# Exploring swaps in a nanobody against glutaredoxin

Target, a Burkholderiaceae glutaredoxin: MFTLYGRGWCHLCDDMRDALAPVAAEFGVAVDYIDIDTDAALVARYDEDVPVLLLDGAEVCRHRFDDARVRDALAARR

Starting nanobody, numbered sequentially: QVQLVESGGGLVQVGGSLRLSCVVSGSISRGYAIGWYRQAPGKRREMVADIYSGGYTMYAGSVKGRFTISRDNAKKTSYLQMNNVKPEDTGVYYCRLKSRDRYWGQGTQVTVSS

A model of the two together, with the target as the first chain:
């Protein structure tokens, strides 16, 4: 499962979701979107760094979608 | 020029259900995506759900399992089915075209009462 840390008013976070959607759909993997502003610990960790994309708890990329890294991580999983 | 109009908001009891609609009008590509967002008083706007042209959906963790986003391409409409609503779901709900857009609709108010 992907975990995507982001914010509701973040253009890069919107862009990451839009880029991730077709790849996640292709591999049949769900995405759990977490708004960091709901948790002070998440803000402390990721405030300047969102969006941050994890697959099964391991970071794959941040700020911009990296298709090659995401697909490599998915291939290692399957 | 594209316009989005939200409707279906209102008062709903805790644990109840409500369906919101977002009608898209104007010139749009066939491959458009719709996002739903909300803003509670005194809080920042937050993502609720996205639906993409192929039918893939994403949900915020706070609504997953309770809300369902859908679309009717013939009517250029997205629906947000809100079930088992909670007080924290109170707010103004907005829809947005994700493929082109800077425009938000004017919003529809949802108020959850006990």
């Amino acid at each position: 499962m992907f975990t995507l840390y982001g914010r509701g008013w973040c253009h890069l976070c919107d862009d990451m979701r839009d880029a991730l959607a077709p790849v996640a759909a292709e591999f049949g993997v769900a995405v759990d979107y977490i708004d960091i502003d709901t948790d002070a610990a998440l803000v402390a960790r990721y405030d300047e760094d969102v969006p941050v994309l994890l697959l099964d708890g391991a970071e794959v990329c941040r700020h911009r979608f990296d298709d090659a890294r995401v697909r490599d991580a998915l291939a290692a999983r399957r | 020029q594209v316009q989005l109009v939200e409707s279906g908001g209102g008062l709903v009891q805790v644990g109840g259900s409500l369906r919101l609609s977002c009608v898209v009008s104007g010139s749009i590509s066939r491959g458009y995506a719709i996002g739903w967002y909300r803003q509670a008083p005194g809080k920042r706007r937050e993502m609720v759900a996205d639906i993409y042209s192929g039918g893939y959906t994403m949900y915020a963790g706070s609504v997953k399992g309770r809300f369902t986003i859908s679309r009717d391409n013939a009517k250029k409409t997205s629906y947000l089915q809100m079930n088992n609503v909670k007080p924290e779901d109170t707010g103004v709900y907005y829809c947005r075209l994700k493929s082109r857009d800077r425009y938000w609709g004017q919003g529809t108010q949802v108020t959850v009462s006990s």

Every structure and binding outcome here is a prediction, with no affinity measurement behind it.

## Y32F and Y59L

The binder's Tyr32, in CDR1, has no lasting target contact, and Tyr59, in CDR2, only grazes target Tyr33. Can such peripheral swaps matter?

Prediction: The pair is expected to enhance affinity, and this candidate becomes the incumbent, the design to beat. Phe32 makes no stable contact and Leu59 just brushes target Val31 and Tyr33, so the contacts leave the gain unexplained.

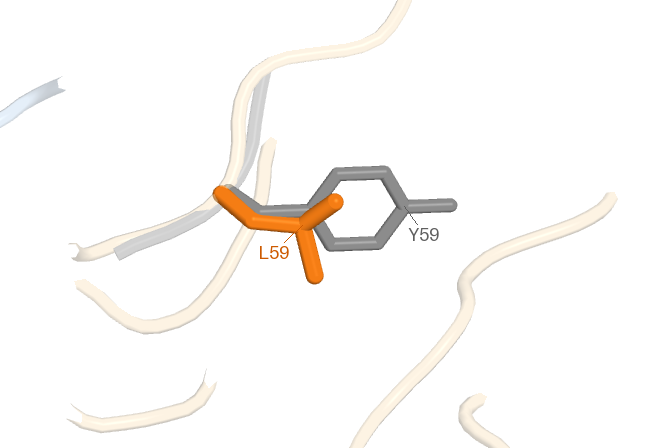
Y59L is shown with the old side chain gray and the new one orange; target residues, blue when drawn, are out of range. Here and below, any dashes link polar atoms that lie close in one sampled model; only those that persist from model to model count as bonds in the text.

## Y56Q and L59S

In CDR2, Tyr56 lies against target Ala21, Ala24, Ala25 and Val31 and hydrogen-bonds to the Val29 backbone. Binder Leu59 is peripheral. How do two polar replacements fare?

Prediction: Predicted binding is far weaker, and no reliable pose emerges. Glutamine probably cannot cover that nonpolar patch as a ring does.

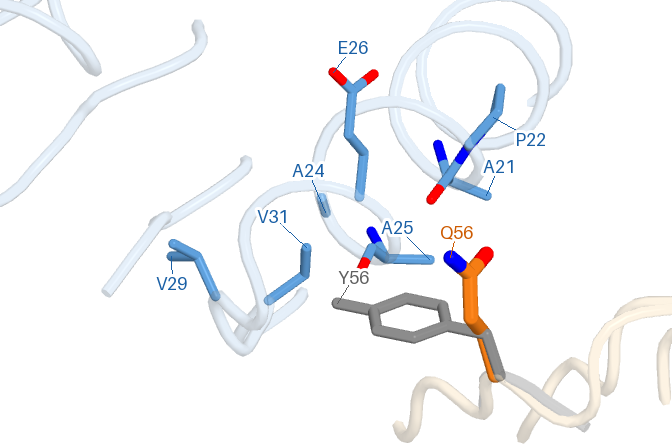
Y56Q is overlaid on the incumbent's pose near target Ala21, Ala24, Ala25 and Val29.

## D50E and Y52V

Also in CDR2, Asp50 forms a salt bridge with target Arg17, close to Asp18. Binder Tyr52 rests on target Asp18 and Ala21, hydrogen-bonding to Asp18 and the Arg17 backbone. What follows from a longer acid and a small branched residue?

Prediction: The swaps are expected to hurt badly, leaving the binder's placement uncertain. Valine lacks tyrosine's reach and hydroxyl, though this candidate alone cannot assign blame.

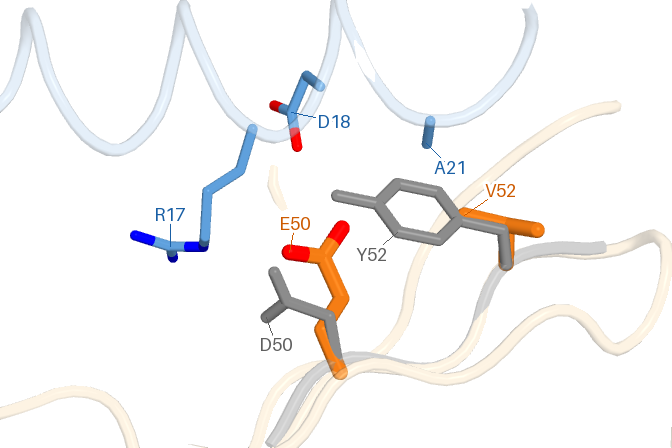
D50E and Y52V are overlaid beside target Arg17, Asp18 and Ala21.

## D50E and Y52R

The longer acid now comes with arginine in place of Tyr52. Can a positive charge replace the ring beside target Asp18?

Prediction: This pairing is computed to be highly unfavorable, with no dependable pose. Arginine could pair with target Asp18, but may be repelled by neighboring Arg17.

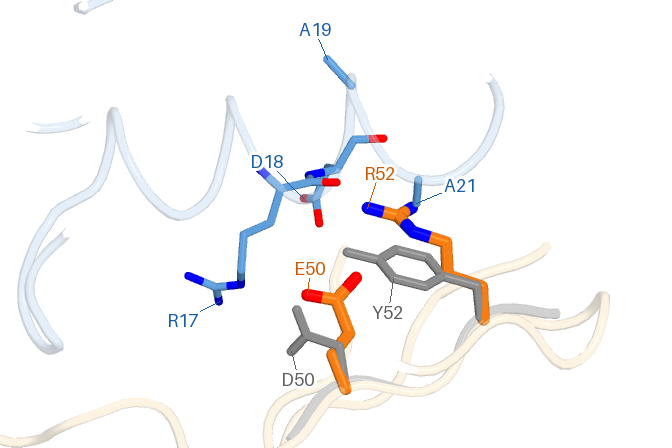
D50E and Y52R are overlaid near target Arg17, Asp18, Ala19 and Ala21.

## Y52G and R102K

Glycine removes the side chain covering target Asp18 and Ala21. In CDR3, lysine keeps the charge of Arg102, which skims target His11. What is the combined effect?

Prediction: Affinity is expected to fall sharply, and the complex has no clear arrangement. Losing the ring is the likelier cause, although neither swap is isolated.

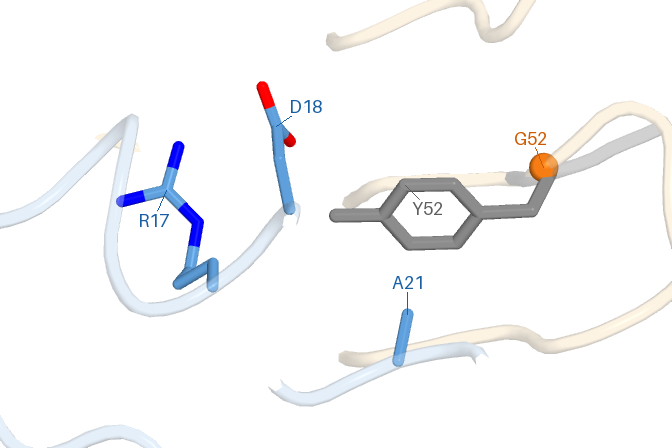
Y52G is overlaid against target Arg17, Asp18 and Ala21.

## D50Q and L59K

Glutamine neutralizes the acid facing target Arg17, while lysine replaces the leucine brushing target Val31 and Tyr33. Does a more positive CDR2 suit this surface?

Prediction: Modelled binding is much weaker, with no settled pose. The missing salt bridge is a plausible reason, but lysine may contribute.

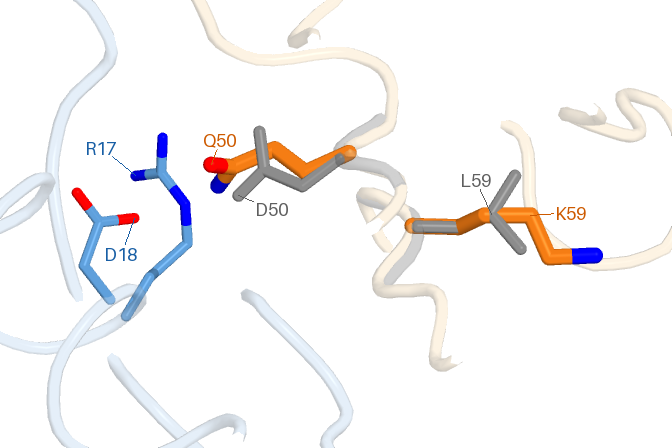
D50Q and L59K are overlaid with target Arg17 and Asp18.

## D50E

Binder Asp50, paired with target Arg17 and near the like-charged Asp18, grows by one methylene. What does this swap do alone?

Prediction: It is expected to help, and joins the incumbent. Glu50 keeps the salt bridge and also packs against target Arg17, which may outweigh its proximity to Asp14 and Asp18. Binder Tyr37 loses hydrogen bonds to target Asp14 and Arg17, and binder Tyr52 loses its backbone bond. The earlier D50E setbacks now point to the Tyr52 swaps.

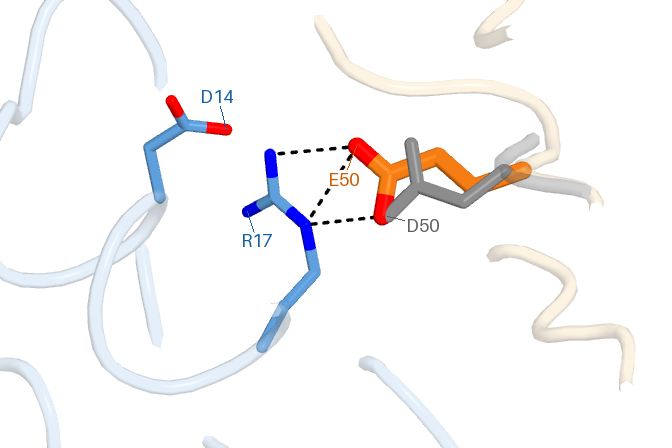
D50E appears with target Asp14 and Arg17.

## L59Q and R96G

Binder Leu59 sits lightly by target Val31 and Tyr33. In CDR3, Arg96 bridges to target Asp14 but lies near the positive Arg17. How much do these side chains matter?

Prediction: Predicted binding is essentially unchanged, so the incumbent stays. Gln59 remains peripheral, Gly96 makes no lasting contact, and binder Lys98 also loses its bridge to target Asp14. Reduced repulsion may offset the lost attraction.

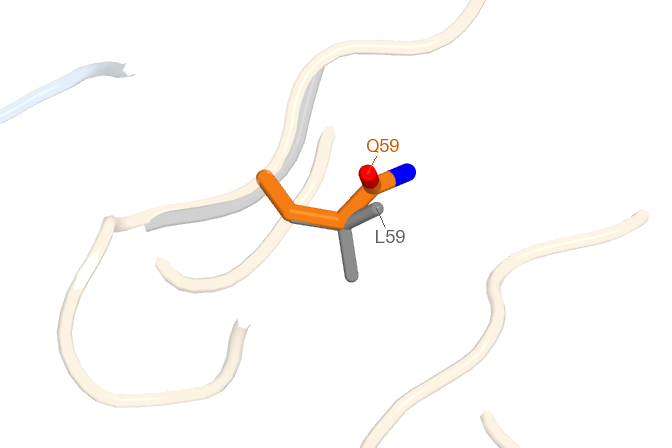
L59Q is shown with no target residue close enough to draw.

## Y56F and L59G

Binder Tyr56 now hydrogen-bonds to the backbone of target Val29 and Val31. What happens when its hydroxyl goes, along with the peripheral Leu59 side chain?

Prediction: These swaps are expected to reduce affinity. Phe56 preserves the packing but loses those bonds. New hydrogen bonds, from Gly59 to the target's Tyr33 backbone and from binder Tyr37 to target Arg17, apparently fail to compensate. Glycine's flexibility could also carry a cost.

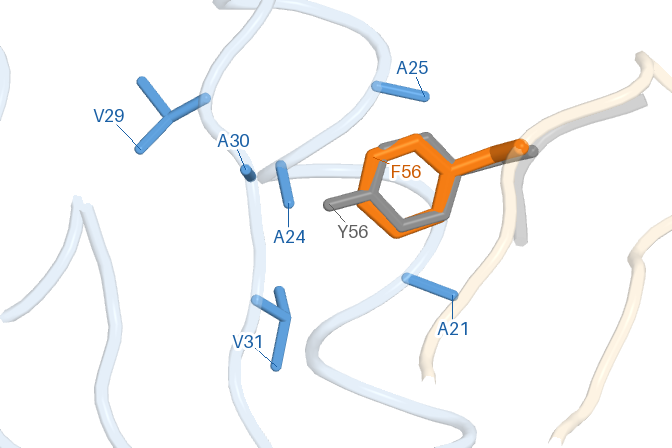
Y56F faces target Ala21, Ala24, Ala25, Val29 and Val31.

## R102S

In the incumbent, Arg102 hydrogen-bonds to target His11. Will a short, neutral serine serve?

Prediction: Serine is computed to be strongly unfavorable, and no trustworthy pose results. The lost bond or the altered CDR3 charge could be involved, but the cause is unclear.

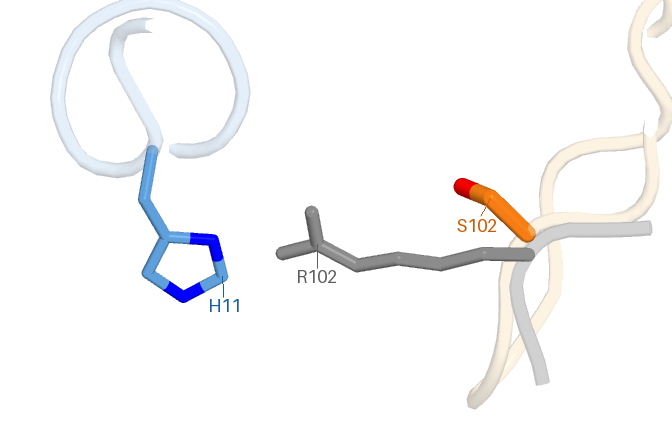
R102S is shown with target His11.

## M58A and K98V

Met58, in CDR2, nestles among target Arg17, Leu20, Ala21 and Val31. Lys98, in CDR3, bridges to target Asp14 and Asp18. Are smaller nonpolar residues enough?

Prediction: The pair is expected to reduce affinity greatly, and the binding geometry becomes uncertain. Alanine probably leaves a gap and valine cannot form salt bridges; either could be responsible.

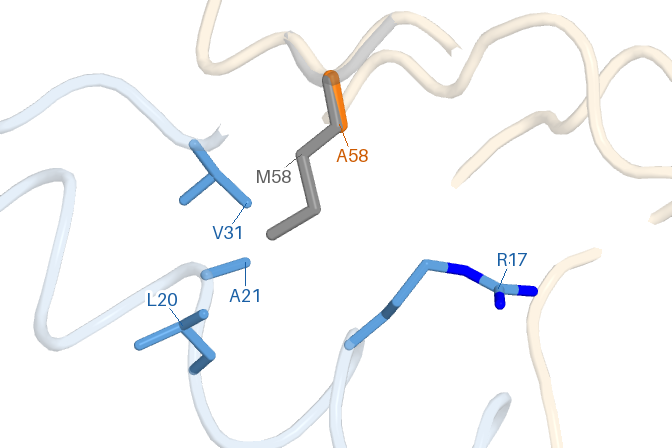
M58A is overlaid among target Arg17, Leu20, Ala21 and Val31.

## D101G and R102S

Serine again replaces the arginine bonded to target His11, while binder Asp101, which has no regular target partner, becomes glycine. What comes of removing both CDR3 charges?

Prediction: Predicted binding is stronger, and both swaps enter the incumbent. Neither new residue holds a target contact. Elsewhere, binder Phe32 meets target Asp18 and binder Tyr37 regains its bond to target Arg17, while binder Lys98 releases target Asp14.

The His11 bond is therefore dispensable here. D101G makes Ser102 acceptable, perhaps by restoring local charge balance or letting the loop relax.

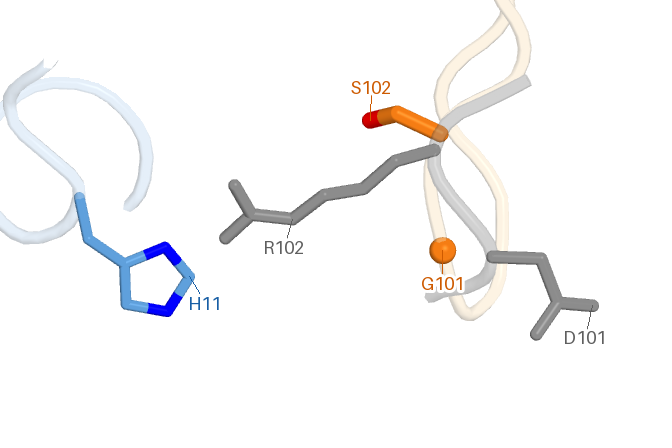
D101G and R102S appear with target His11.

## E50S

Binder Glu50 both packs against target Arg17 and pairs with its charge. Can a small hydroxyl group stand in?

Prediction: This swap is expected to hurt severely, with no convincing pose. Serine presumably lacks the charge and reach to hold the arginine.

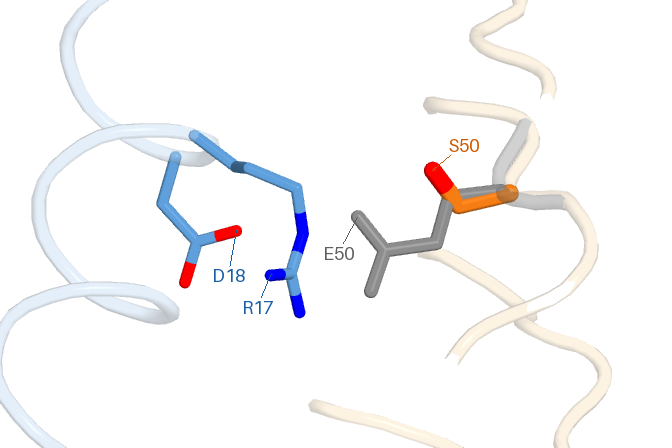
E50S is overlaid beside target Arg17 and Asp18.

## Y52N and Y56D

The binder's Tyr52 covers target Asp18 and Ala21, and its Tyr56 covers the alanine patch. How do short polar side chains compare?

Prediction: Computed binding is far weaker, and placement is unresolved. Both rings are gone, and an acid would probably be costly to bury against alanines.

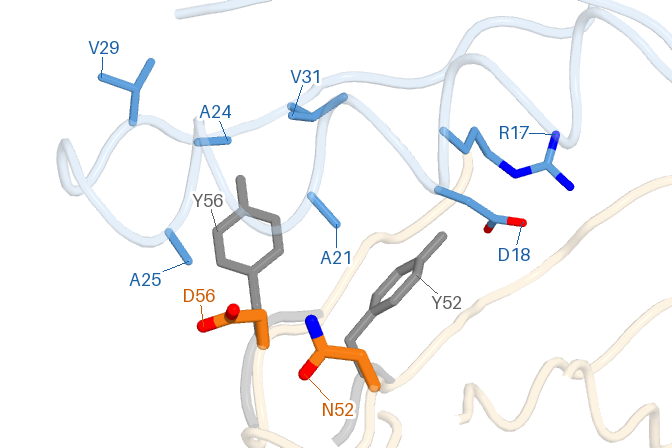
Y52N and Y56D are overlaid near target Asp18, Ala21, Ala24 and Ala25.

## Y56W

Binder Tyr56 combines nonpolar packing with bonds to the target's Val29 and Val31 backbone. What does a larger ring offer?

Prediction: Tryptophan is computed to be very unfavorable. It covers the same residues without the backbone bonds. Binder Glu50 stops packing against target Arg17, and binder Met58 trades target Leu20 for Tyr33, suggesting that the extra bulk disturbs the surrounding fit.

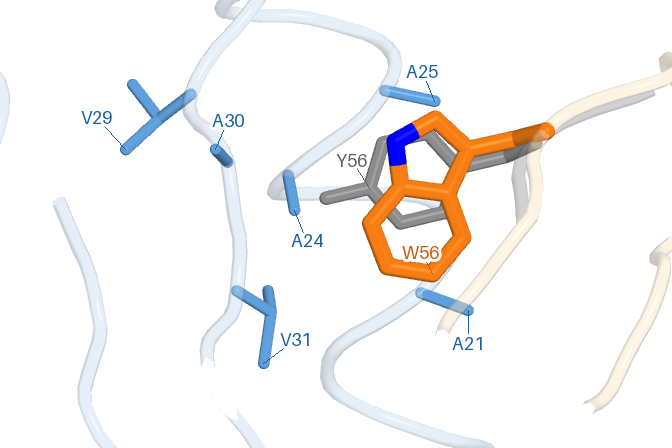
Y56W faces target Ala21, Ala24, Ala25, Val29 and Val31.

## E50I and R96L

Binder Glu50 and Arg96 form salt bridges with target Arg17 and Asp14, respectively. Can hydrophobic residues take their places?

Prediction: A large loss of affinity is expected, with no well-defined complex. Since Arg96 can be lost in an earlier candidate, suspicion falls mainly on E50I.

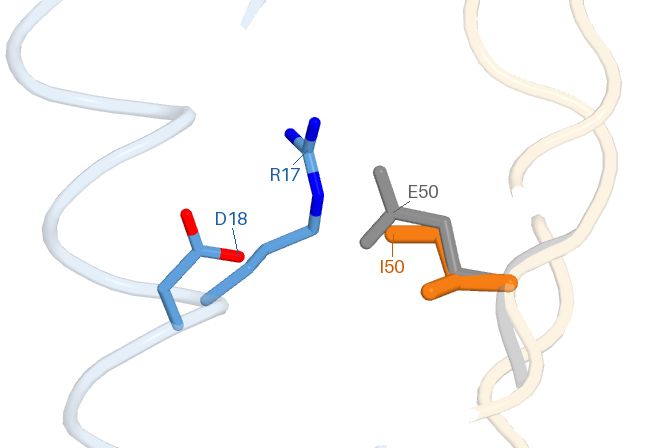
E50I is overlaid next to target Arg17 and Asp18.

## E50W

Binder Glu50 lies against target Arg17, and aromatic rings can stack with arginine. Does tryptophan suit this spot?

Prediction: Predicted binding is much weaker, and no firm pose is found. As with the other neutral replacements, the missing charge is a likely cause, possibly compounded by crowding.

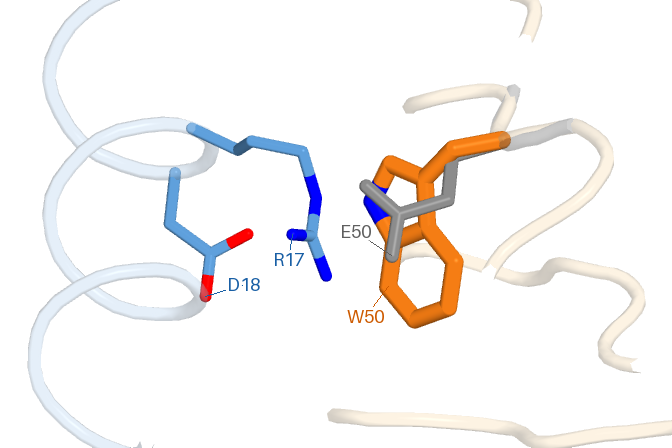
E50W is overlaid alongside target Arg17 and Asp18.

## Y56N and L59Y

Asparagine replaces the tyrosine on the target's alanine patch, and tyrosine replaces the leucine grazing target Val31 and Tyr33. Can the ring be relocated?

Prediction: The move is expected to hurt greatly, leaving the pose in doubt. A ring at the rim probably cannot replace one on the patch.

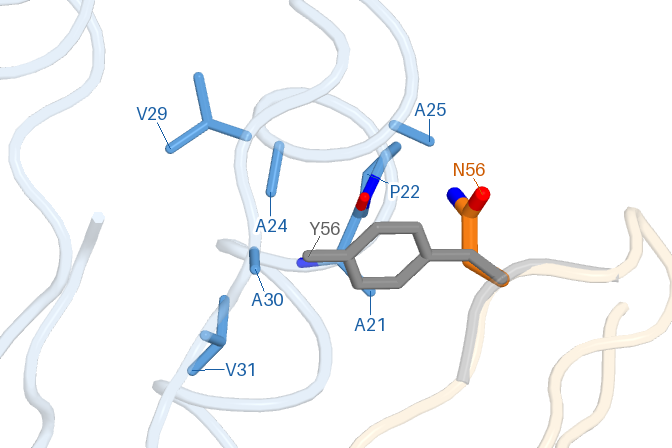
Y56N is overlaid near target Ala21, Ala24, Ala25 and Val31.

## Y32F, D50E, Y59L, D101G and R102S together

The best design carries these five swaps. Its modelled interface is confident, and its predicted binding is far stronger than the starting nanobody's.

Final sequence: QVQLVESGGGLVQVGGSLRLSCVVSGSISRGFAIGWYRQAPGKRREMVAEIYSGGYTMLAGSVKGRFTISRDNAKKTSYLQMNNVKPEDTGVYYCRLKSRGSYWGQGTQVTVSS

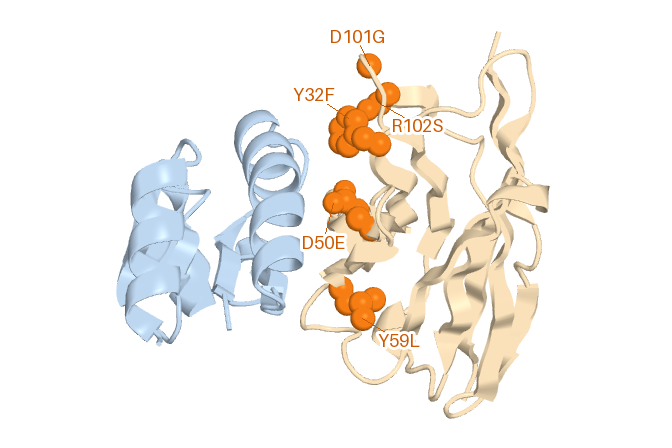
The whole complex shows the target in pale blue and the binder in pale orange, with changed side chains as orange spheres.

## What this target wants from a binder

The predictions favor a CDR2 fitted to the target helix that carries Arg17 through Ala25. Binder position 50 needs an acid for target Arg17, preferably glutamate. Tyrosine is favored at 52 and 56, apparently because it supplies both packing and hydrogen bonds.

Binder Met58 adds nonpolar contact and Lys98 pairs with target Asp18; both look worth keeping, though they are only tested together. Untested framework contacts include binder Arg44 with target Trp9 and Asp37, and binder Met47 and Gly61 with target Tyr33.

Binder positions 59 and 96 appear more tolerant. The predictions argue against neutralizing position 50, replacing Tyr52 or Tyr56, or introducing Ser102 while Asp101 remains.